# Side-chain recognition between a minibinder and a Sarcina receiver domain

The target is the cyclic-phosphate processing Receiver domain-containing protein from unclassified Sarcina, or possibly one domain of it.

Target sequence: MSLYIYIDDTRKPIFTDCIWAKDYEGAITAVENNAKDNHLIIDFDHDLGTEKTGYDLAKWLVANQYTGDFRVHSMYPVGHKNISDLLKQYGWREFY

Starting binder sequence: SYDFIYDLFDELAKKHKIKEGADEIKNFLKDKVDYYIEFSKKRDGNGKLSKIFLKFIMQDVFNKFQEYDGIDDFLVDLYDKVAKRIQ

Folding the sequences together gives this model.
């Protein structure tokens, strides 16, 4: 019932039983297609190689009332903090 | 105890011909394993590694050491052996 969505524009996931989302739009598509039937575990990066970031995705998730578990693998501390603080305020649980 | 992970590491490093940098990779793995055990104690109250934590650990090792040829196959193999024991 849990689905692992790994979000990174350049670094590949090493496991094949997850969804690799390479950008903001890919992540939205993955969530929309799967959230009804699965508990989401989202592994964020901040920089997605486009104008939209992992923080923009976090805002979209909150605005559309999705829930789940998450972690942030980004090495950018401000991006990590912004995503984490927002999602925790709206009921998401952070893994580290 | 999870010390068996490091015996498996040594065995699989030979199999996958991970020679140069093996000590650095192993030390980083140990730090990540210790971190997630401590996180599991605080969040779940049991100190157990779950399969999802193990995936996070291996992905973090890969992201740090991705320049080593075949490290992805090595880490997946290590994940499979460890996951089999912890279920």
């Amino acid at each position: 019932m849990s689905l692992y969505i790994y979000i990174d524009d350049t670094r590949k996931p090493i496991f094949t039983d997850c969804i690799w989302a390479k950008d903001y739009e890919g992540a939205i598509t993955a969530v929309e297609n799967n959230a009804k039937d699965n508990h989401l575990i989202i592994d964020f990066d901040h920089d997605l190689g486009t104008e939209k970031t992992g923080y923009d995705l976090a805002k979209w998730l909150v605005a559309n009332q999705y829930t789940g578990d998450f972690r942030v693998h980004s090495m950018y501390p401000v991006g990590h903090k912004n995503i984490s603080d927002l999602l925790k305020q709206y009921g998401w649980r952070e893994f580290y | 105890s999870y010390d068996f992970i490091y015996d498996l590491f040594d065995e699989l490093a030979k199999k996958h011909k991970i020679k140069e940098g093996a000590d650095e990779i192993k030390n980083f793995l140990k730090d990540k394993v210790d971190y997630y055990i401590e996180f599991s104690k605080k969040r779940d109250g049991n100190g157990k590694l779950s399969k999802i934590f193990l995936k996070f650990i291996m992905q973090d090792v890969f992201n740090k050491f991705q320049e080593y040829d075949g490290i992805d196959d090595f880490l997946v193999d290590l994940y499979d052996k460890v996951a089999k024991r912890i279920q």

All structures and binding outcomes described here are computational predictions, and none comes from an assay.

## 1. p.Tyr36Trp

Tyr36, in binder helix 2, lies against the target's terminal Tyr96 and hydrogen-bonds to its backbone. After p.Tyr36Trp, the binder is predicted to hold the target about as tightly as the template does (the template is the best design so far, here the starting sequence). Tryptophan gives up Tyr96 and rests on target Phe95. One aromatic contact may compensate for the other, and the template stays unchanged.

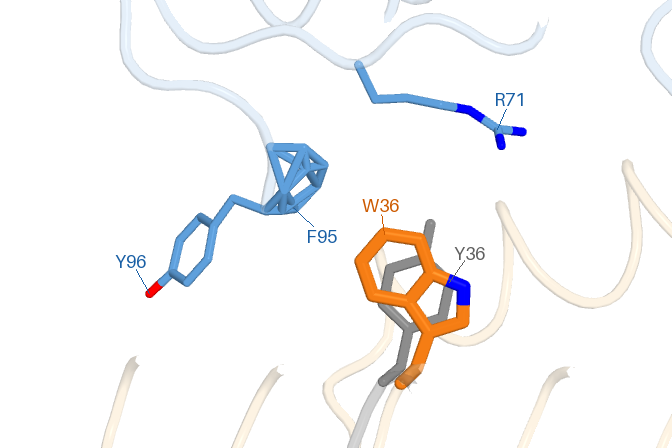
The p.Tyr36Trp site with target Arg71, Phe95 and Tyr96, showing the old side chain in gray, the new one in orange and target residues in blue. Throughout, dashed lines are the polar contacts of just the one model drawn; a bond that most other predictions lack is treated as absent in the text.

## 2. p.Arg43His

Binder Arg43, also in helix 2, forms a salt bridge with target Asp69, hydrogen-bonds to the Glu94 backbone, and lies along Phe95 and the like-charged Arg93. The modelled interaction of the p.Arg43His variant keeps the strength of the template. Histidine merely grazes target Tyr96. In this setting, relief from charge repulsion may offset the lost bonds. Arginine stays.

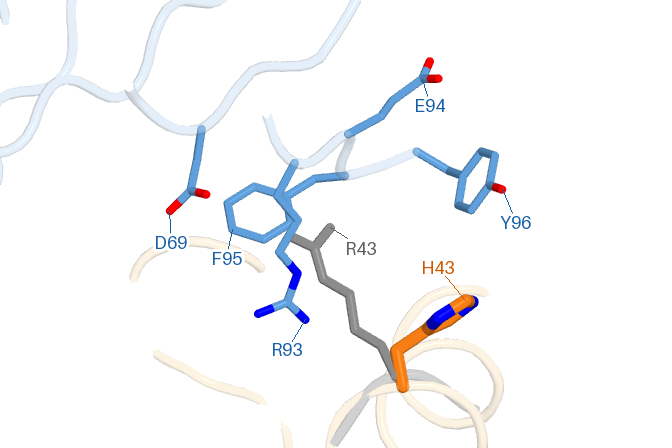
The p.Arg43His site with target Asp69, Arg93, Glu94, Phe95 and Tyr96.

## 3. p.Lys55His

In binder helix 3, Lys55 leans on target Phe15 and pairs with Asp17. The p.Lys55His variant is predicted to bind less strongly, and it is set aside. The histidine cannot be placed with confidence. Being shorter and mostly neutral, it probably cannot reproduce lysine's combination of a carbon chain for the ring and a charged tip for the carboxylate.

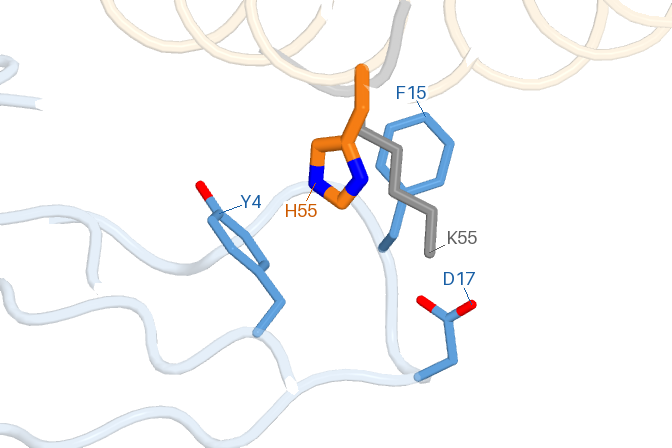
The p.Lys55His site with target Tyr4, Phe15 and Asp17.

## 4. p.Leu75Val

Leu75, in binder helix 4, makes a hydrophobic contact with target Ile14. After p.Leu75Val, the binder is expected to hold the target more loosely than the template does. Valine still touches Ile14, but binder Val76 no longer does, and binder Asp72 loses its packing against target Lys12. Binder Lys32 also approaches the like-charged target Arg71. The shorter side chain may disturb how the helix sits, so leucine remains.

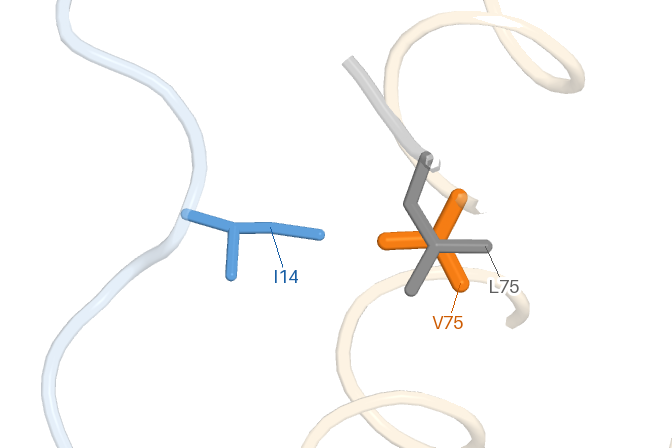
The p.Leu75Val site with target Ile14.

## 5. p.Asp72Trp

Binder Asp72, in helix 4, lies against target Lys12 and forms a salt bridge with it. The computed interaction of the p.Asp72Trp variant loses strength against the template. The indole spreads over target Lys12, Pro13 and Ile14, and binder Gln59 gains a contact with Ile14. The added surface apparently fails to repay the lost charge pair, and the mutation is dropped.

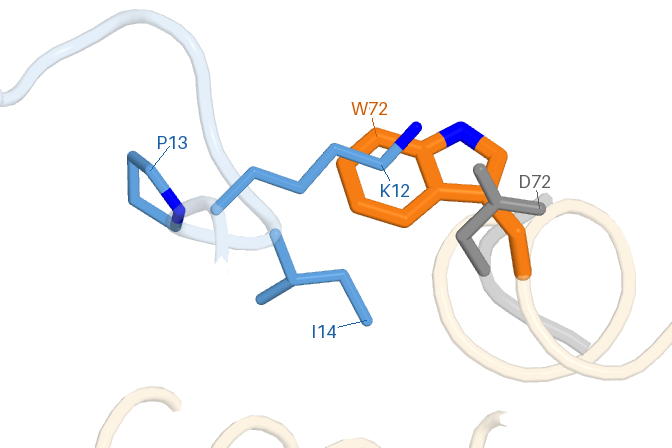
The p.Asp72Trp site with target Lys12, Pro13 and Ile14.

## 6. p.Asp72Tyr

The same binder aspartate, partner of target Lys12, now becomes tyrosine. The p.Asp72Tyr variant is predicted to bind less strongly. Tyrosine touches target Lys12 and Ile14 and hydrogen-bonds to the Ile14 backbone, while binder Gln59 again reaches Ile14. Both aromatic replacements add contacts and still fall behind, which suggests that negative charge matters more here than coverage. Asp72 stays.

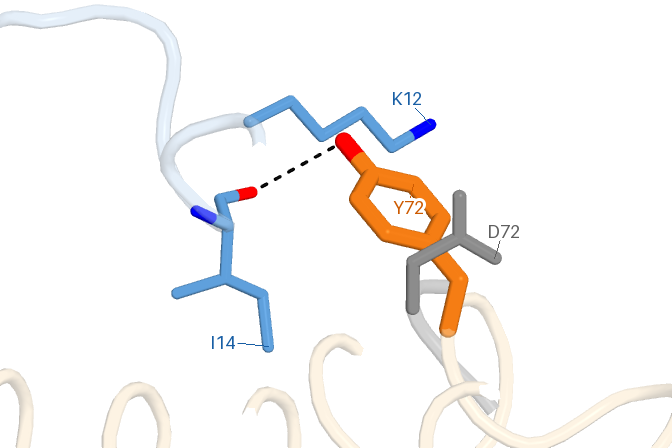
The p.Asp72Tyr site with target Lys12 and Ile14.

## 7. p.Ile52Val

Ile52, in binder helix 3, rests on Tyr4 and Ile41 in the target's strands. After p.Ile52Val, the modelled binder holds on about as tightly as the template. Valine leaves those residues and meets target Phe95. This hydrophobic patch seems to offer a branched side chain more than one resting place. The template keeps isoleucine.

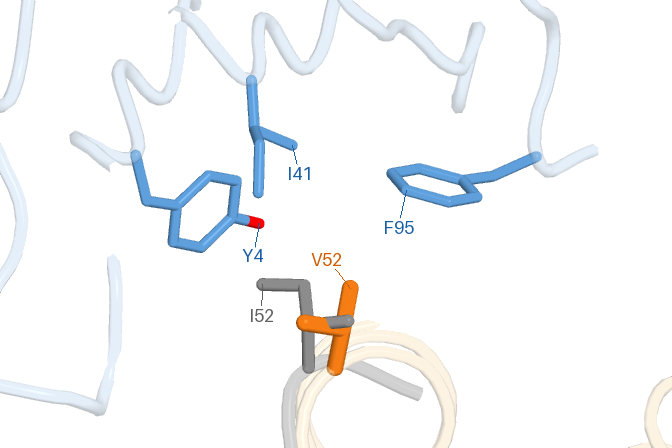
The p.Ile52Val site with target Tyr4, Ile41 and Phe95.

## 8. p.Tyr35Lys

Binder Tyr35, in helix 2, sets its ring against target Tyr96. The predicted interaction of the p.Tyr35Lys variant matches the template in strength. Lysine touches the same residue, and its methylene groups plausibly supply enough nonpolar surface to stand in for the ring. The mutation is not carried forward.

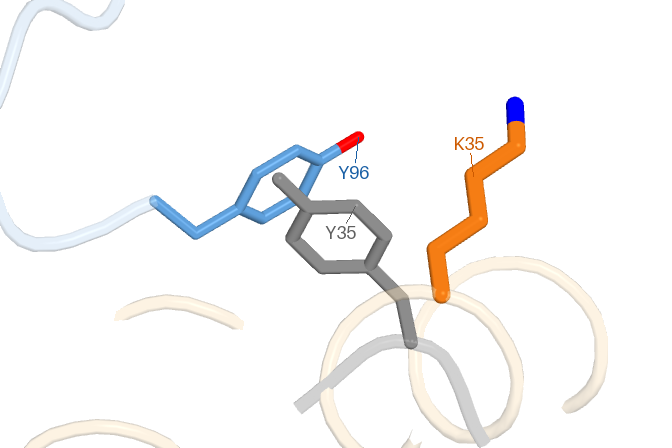
The p.Tyr35Lys site with target Tyr96.

## 9. p.Gln59Lys

Gln59, in binder helix 3, fits against target Tyr6 and Pro13 and hydrogen-bonds to the backbone of Lys12 and Ile14. The p.Gln59Lys variant is predicted to bind far less strongly and is discarded. No reliable placement emerges for the lysine. A glutamine amide both donates and accepts hydrogen bonds, which suits an exposed loop backbone. Lysine can only donate, and it probably brings an unwelcome charge into a close-fitting site.

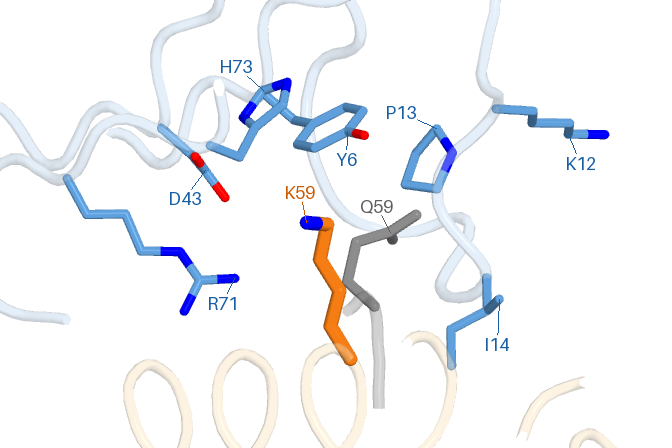
The p.Gln59Lys site with target Tyr6, Lys12, Pro13, Ile14, Asp43, Arg71 and His73.

## 10. p.Ser1Pro

Ser1 begins the binder chain and has no lasting contact with the target. After p.Ser1Pro, the binder is expected to hold on about as tightly as the template does. Proline forms no persistent contact either, so the position probably contributes little to recognition. Serine remains.

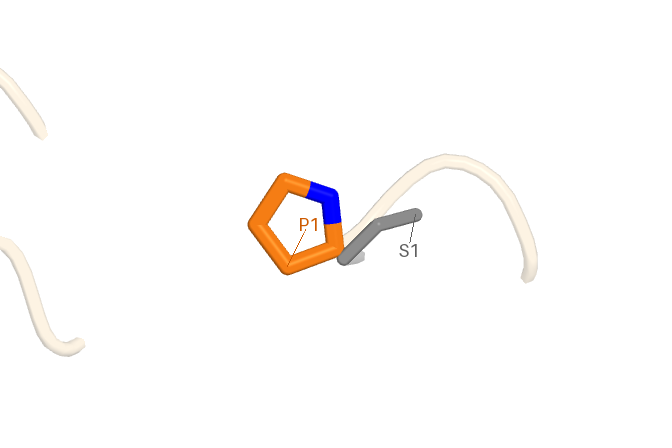
The p.Ser1Pro site, with no target residue near enough to be drawn.

## 11. p.Val76Leu

Val76, in binder helix 4, touches target Ile14. The computed interaction of the p.Val76Leu variant keeps the strength of the template. Leucine reaches target Phe15 as well as Ile14. Binder Gln59 also meets Ile14, while binder Asp72 loses its packing against target Lys12. There seems to be room for a somewhat larger aliphatic group but no net reward, and valine stays.

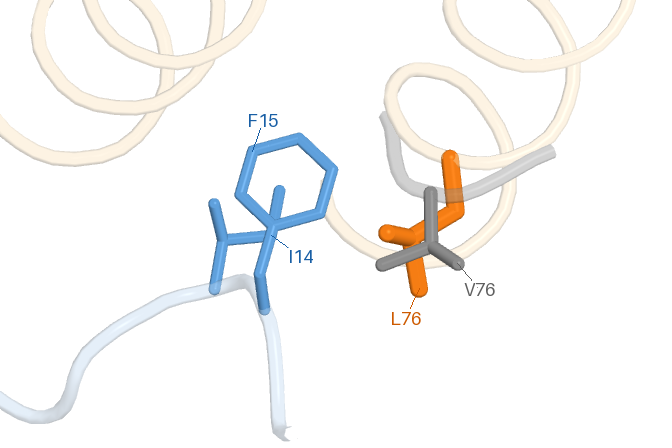
The p.Val76Leu site with target Ile14 and Phe15.

## 12. p.Val76Trp

The same binder valine, beside target Ile14, now gives way to tryptophan. The p.Val76Trp variant is predicted to bind less strongly and is set aside. The indole covers target Ile14 and Phe15 and hydrogen-bonds to the Ile14 backbone. Binder Asp72 again loses its packing against target Lys12, but it does so with leucine too, so the contacts do not explain the difference. The rigid ring may simply be too bulky.

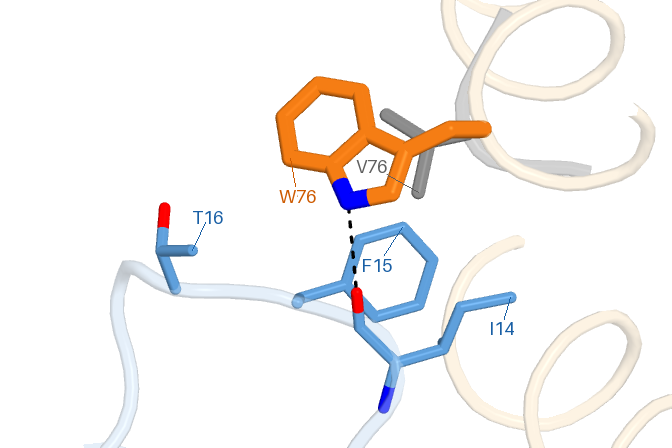
The p.Val76Trp site with target Ile14, Phe15 and Thr16.

## 13. p.Phe62Met

Phe62, in binder helix 3, lies across target Lys12 and Ile14. After p.Phe62Met, the modelled binder holds the target more loosely than the template does. Methionine keeps only Ile14. Binder Gln59 gains a contact with Ile14 but loses its hydrogen bond to the Lys12 backbone, and binder Asp72 loses both its packing and its salt bridge with Lys12. The phenyl ring probably positions this target lysine for its other partners, and it is retained.

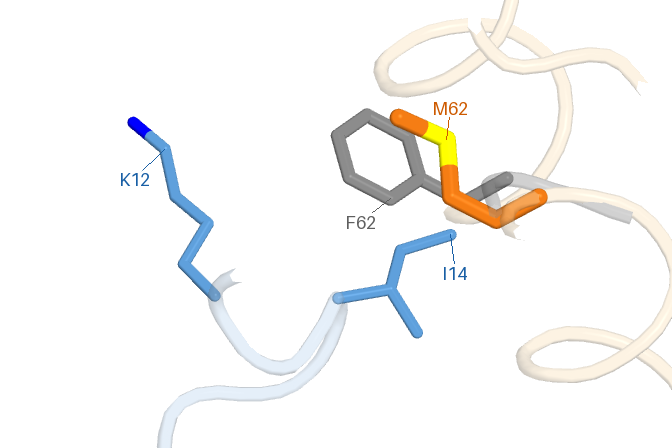
The p.Phe62Met site with target Lys12 and Ile14.

## 14. p.Phe39Asn

Phe39, in binder helix 2, sits against the target's last residues, Phe95 and Tyr96. The predicted interaction of the p.Phe39Asn variant gains strength over the template. Asparagine keeps contact with Tyr96 and hydrogen-bonds to the Phe95 backbone.

Its neighbours adjust as well. Binder Tyr35 bonds to the backbone of target Tyr96, the backbone of binder Arg43 bonds to target Arg93, and binder Ile52 reaches target Phe95, although binder Tyr36 no longer rests on Tyr96. A smaller, polar side chain may let the target's tail settle where its hydrogen-bonding groups find partners. This variant becomes the template.

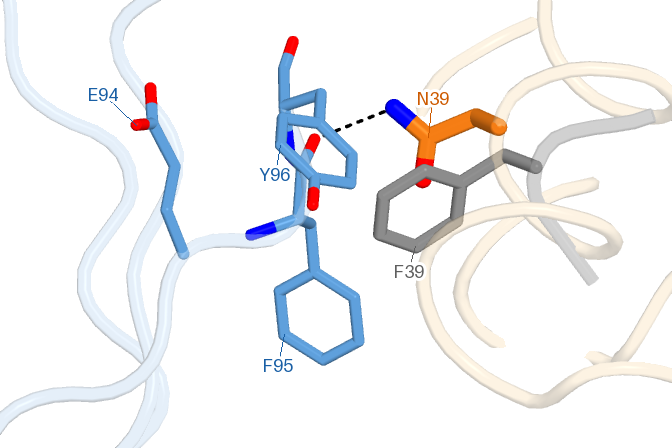
The p.Phe39Asn site with target Glu94, Phe95 and Tyr96.

## 15. p.Phe53His

Phe53, in binder helix 3, touches target Phe95. The p.Phe53His variant is predicted to bind as strongly as the new template. Histidine turns to target Tyr96, touching it and bonding to its backbone, and binder Gln59 gains a hydrogen bond to target Tyr6. Meanwhile, binder Tyr35 loses its bond to Tyr96, and binder Ile52 and Val76 leave target Ile41 and Ile14, respectively. Gains and losses appear to cancel, and the mutation is not adopted.

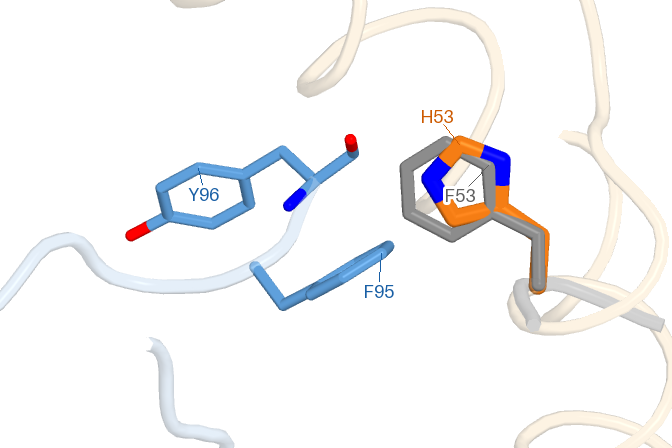
The p.Phe53His site with target Phe95 and Tyr96.

## 16. p.Gln66Glu

Gln66, in a binder loop, only brushes target Arg11. After p.Gln66Glu, the binder is expected to hold on about as tightly as the template does. Glutamate stays equally peripheral and forms no salt bridge. Opposite charges probably gain little from such a glancing approach, and glutamine remains.

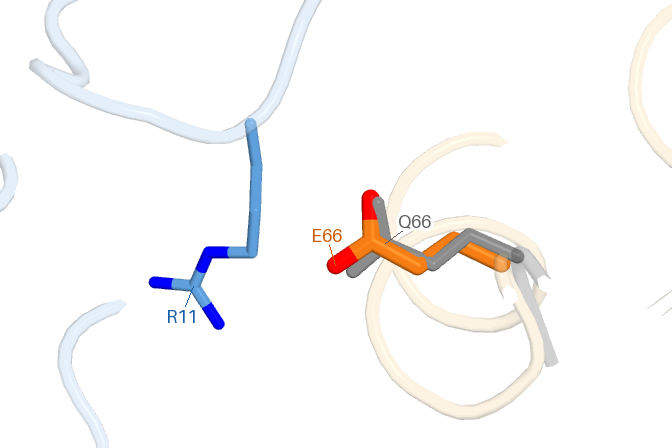
The p.Gln66Glu site with target Arg11.

## 17. p.Phe53Met

Binder Phe53, resting on target Phe95, is now replaced by methionine. The computed interaction of the p.Phe53Met variant is stronger than that of the template. Methionine keeps the same partner, and elsewhere binder Asp72 loses its packing against target Lys12, so the contacts do not account for the gain. A flexible nonpolar chain may fit Phe95 more comfortably than a phenylalanine or histidine ring. The variant, which also carries Asn39, becomes the template.

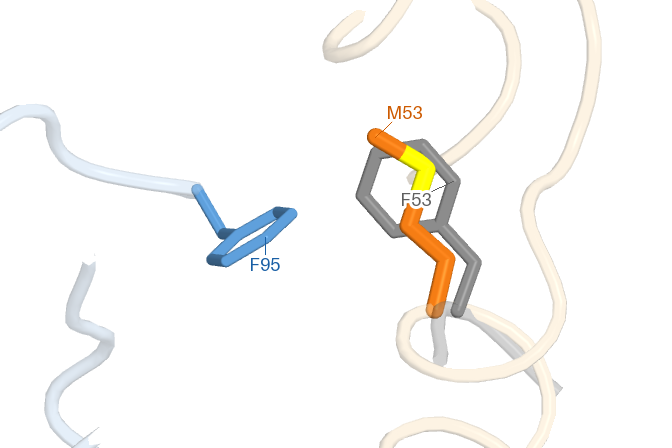
The p.Phe53Met site with target Phe95.

## 18. p.Arg43Lys

In the current template, binder Arg43 pairs with target Asp69 and lies along Phe95 and Arg93. Despite the like charge, it hydrogen-bonds with Arg93 through both its side chain and its backbone. The p.Arg43Lys variant is predicted to bind less strongly and is dropped. Lysine makes only a hydrogen bond to the backbone of target Glu94. Binder Asp44 loses its salt bridge with target Arg93, and binder Asn39 leaves target Phe95. New contacts from binder Tyr36 to Phe95, and from the binder Phe56 backbone to target Arg71, do not appear to compensate.

Histidine is tolerated here in the starting design, so the arginine may matter more once the network around Arg93 has formed. The two tests differ in both residue and template, which leaves this uncertain.

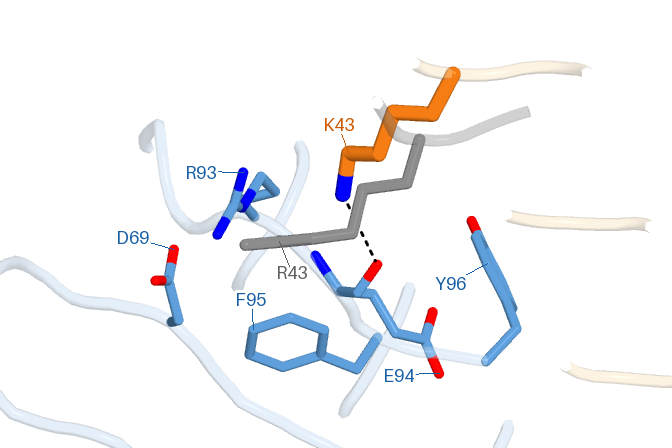
The p.Arg43Lys site with target Asp69, Arg93, Glu94, Phe95 and Tyr96.

## 19. p.Asp44Tyr

Asp44, in binder helix 2, forms a salt bridge with target Arg93. After p.Asp44Tyr, the modelled binder holds the target more loosely than the template does. Tyrosine only skims target Arg93 and Phe95, and binder Arg43 loses its hydrogen bond to the Arg93 backbone. The carboxylate probably steadies the target's arginine and offsets its repulsion from the binder's. Aspartate stays.

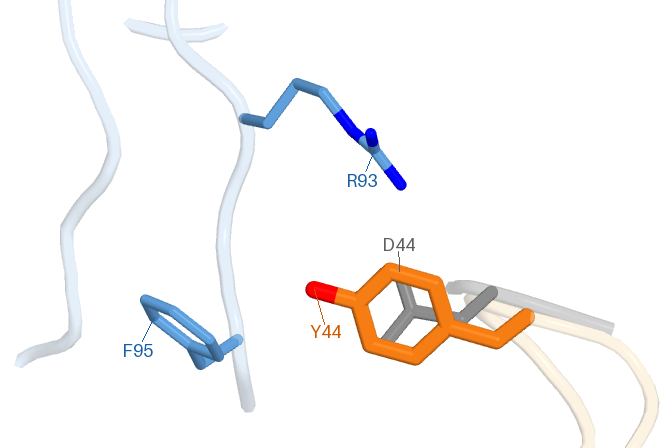
The p.Asp44Tyr site with target Arg93 and Phe95.

## The final design

The best design overall is variant 17, which carries p.Phe39Asn and p.Phe53Met. It is predicted to bind far more strongly than the starting design, and its interface is modelled with confidence.

Final binder sequence: SYDFIYDLFDELAKKHKIKEGADEIKNFLKDKVDYYIENSKKRDGNGKLSKIMLKFIMQDVFNKFQEYDGIDDFLVDLYDKVAKRIQ

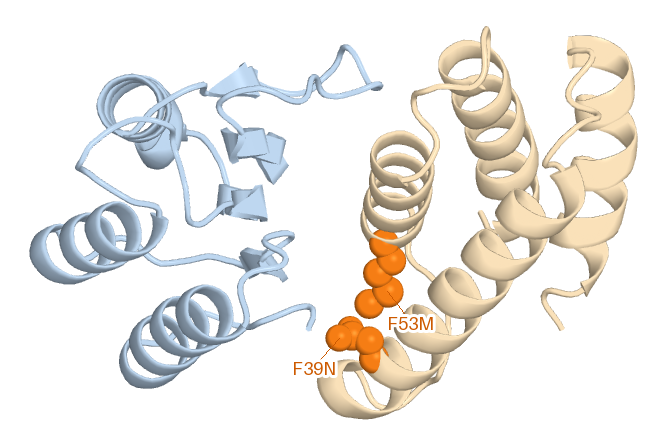
The whole final complex, with the target in pale blue, the binder in pale orange and the side chains that differ from the start as orange spheres.

## What the predictions favor for this target

Along the target loop from Lys12 to Asp17, the predictions favor an amide to engage the backbone, surrounded by hydrophobic side chains and matched charges. Binder Gln59 supplies the amide, and its replacement by lysine is the most damaging change tested. Binder Phe62, Leu75 and a medium-sized aliphatic residue at 76 enclose target Ile14, while binder Asp72 and Lys55 pair with target Lys12 and Asp17.

Between loop and tail, binder Phe56 rests on target Tyr4, Arg71 and Phe95, and binder Asp60 pairs with Arg71. Binder Met58 and Tyr79 cover target Phe15. These positions are never mutated, so their importance is inferred from structure alone.

At the target's tail, from Arg93 to Tyr96, the predictions favor a small polar residue at binder position 39 and a flexible nonpolar one at 53. Asn39 touches Phe95 and Tyr96 in the final model without its earlier backbone hydrogen bond, so its size may matter more than that bond. In this setting, binder Arg43 and Asp44 are worth keeping as partners for target Asp69 and Arg93. Binder positions 1, 35, 36, 52 and 66 each tolerate the one substitution tried.

The changes to avoid are trading the salt bridges at binder positions 44, 55 and 72 for rings, placing lysine at 59 or 43, shortening Leu75, removing the ring at 62 and putting tryptophan at 76. Against this target, added contacts alone are a poor guide to predicted affinity.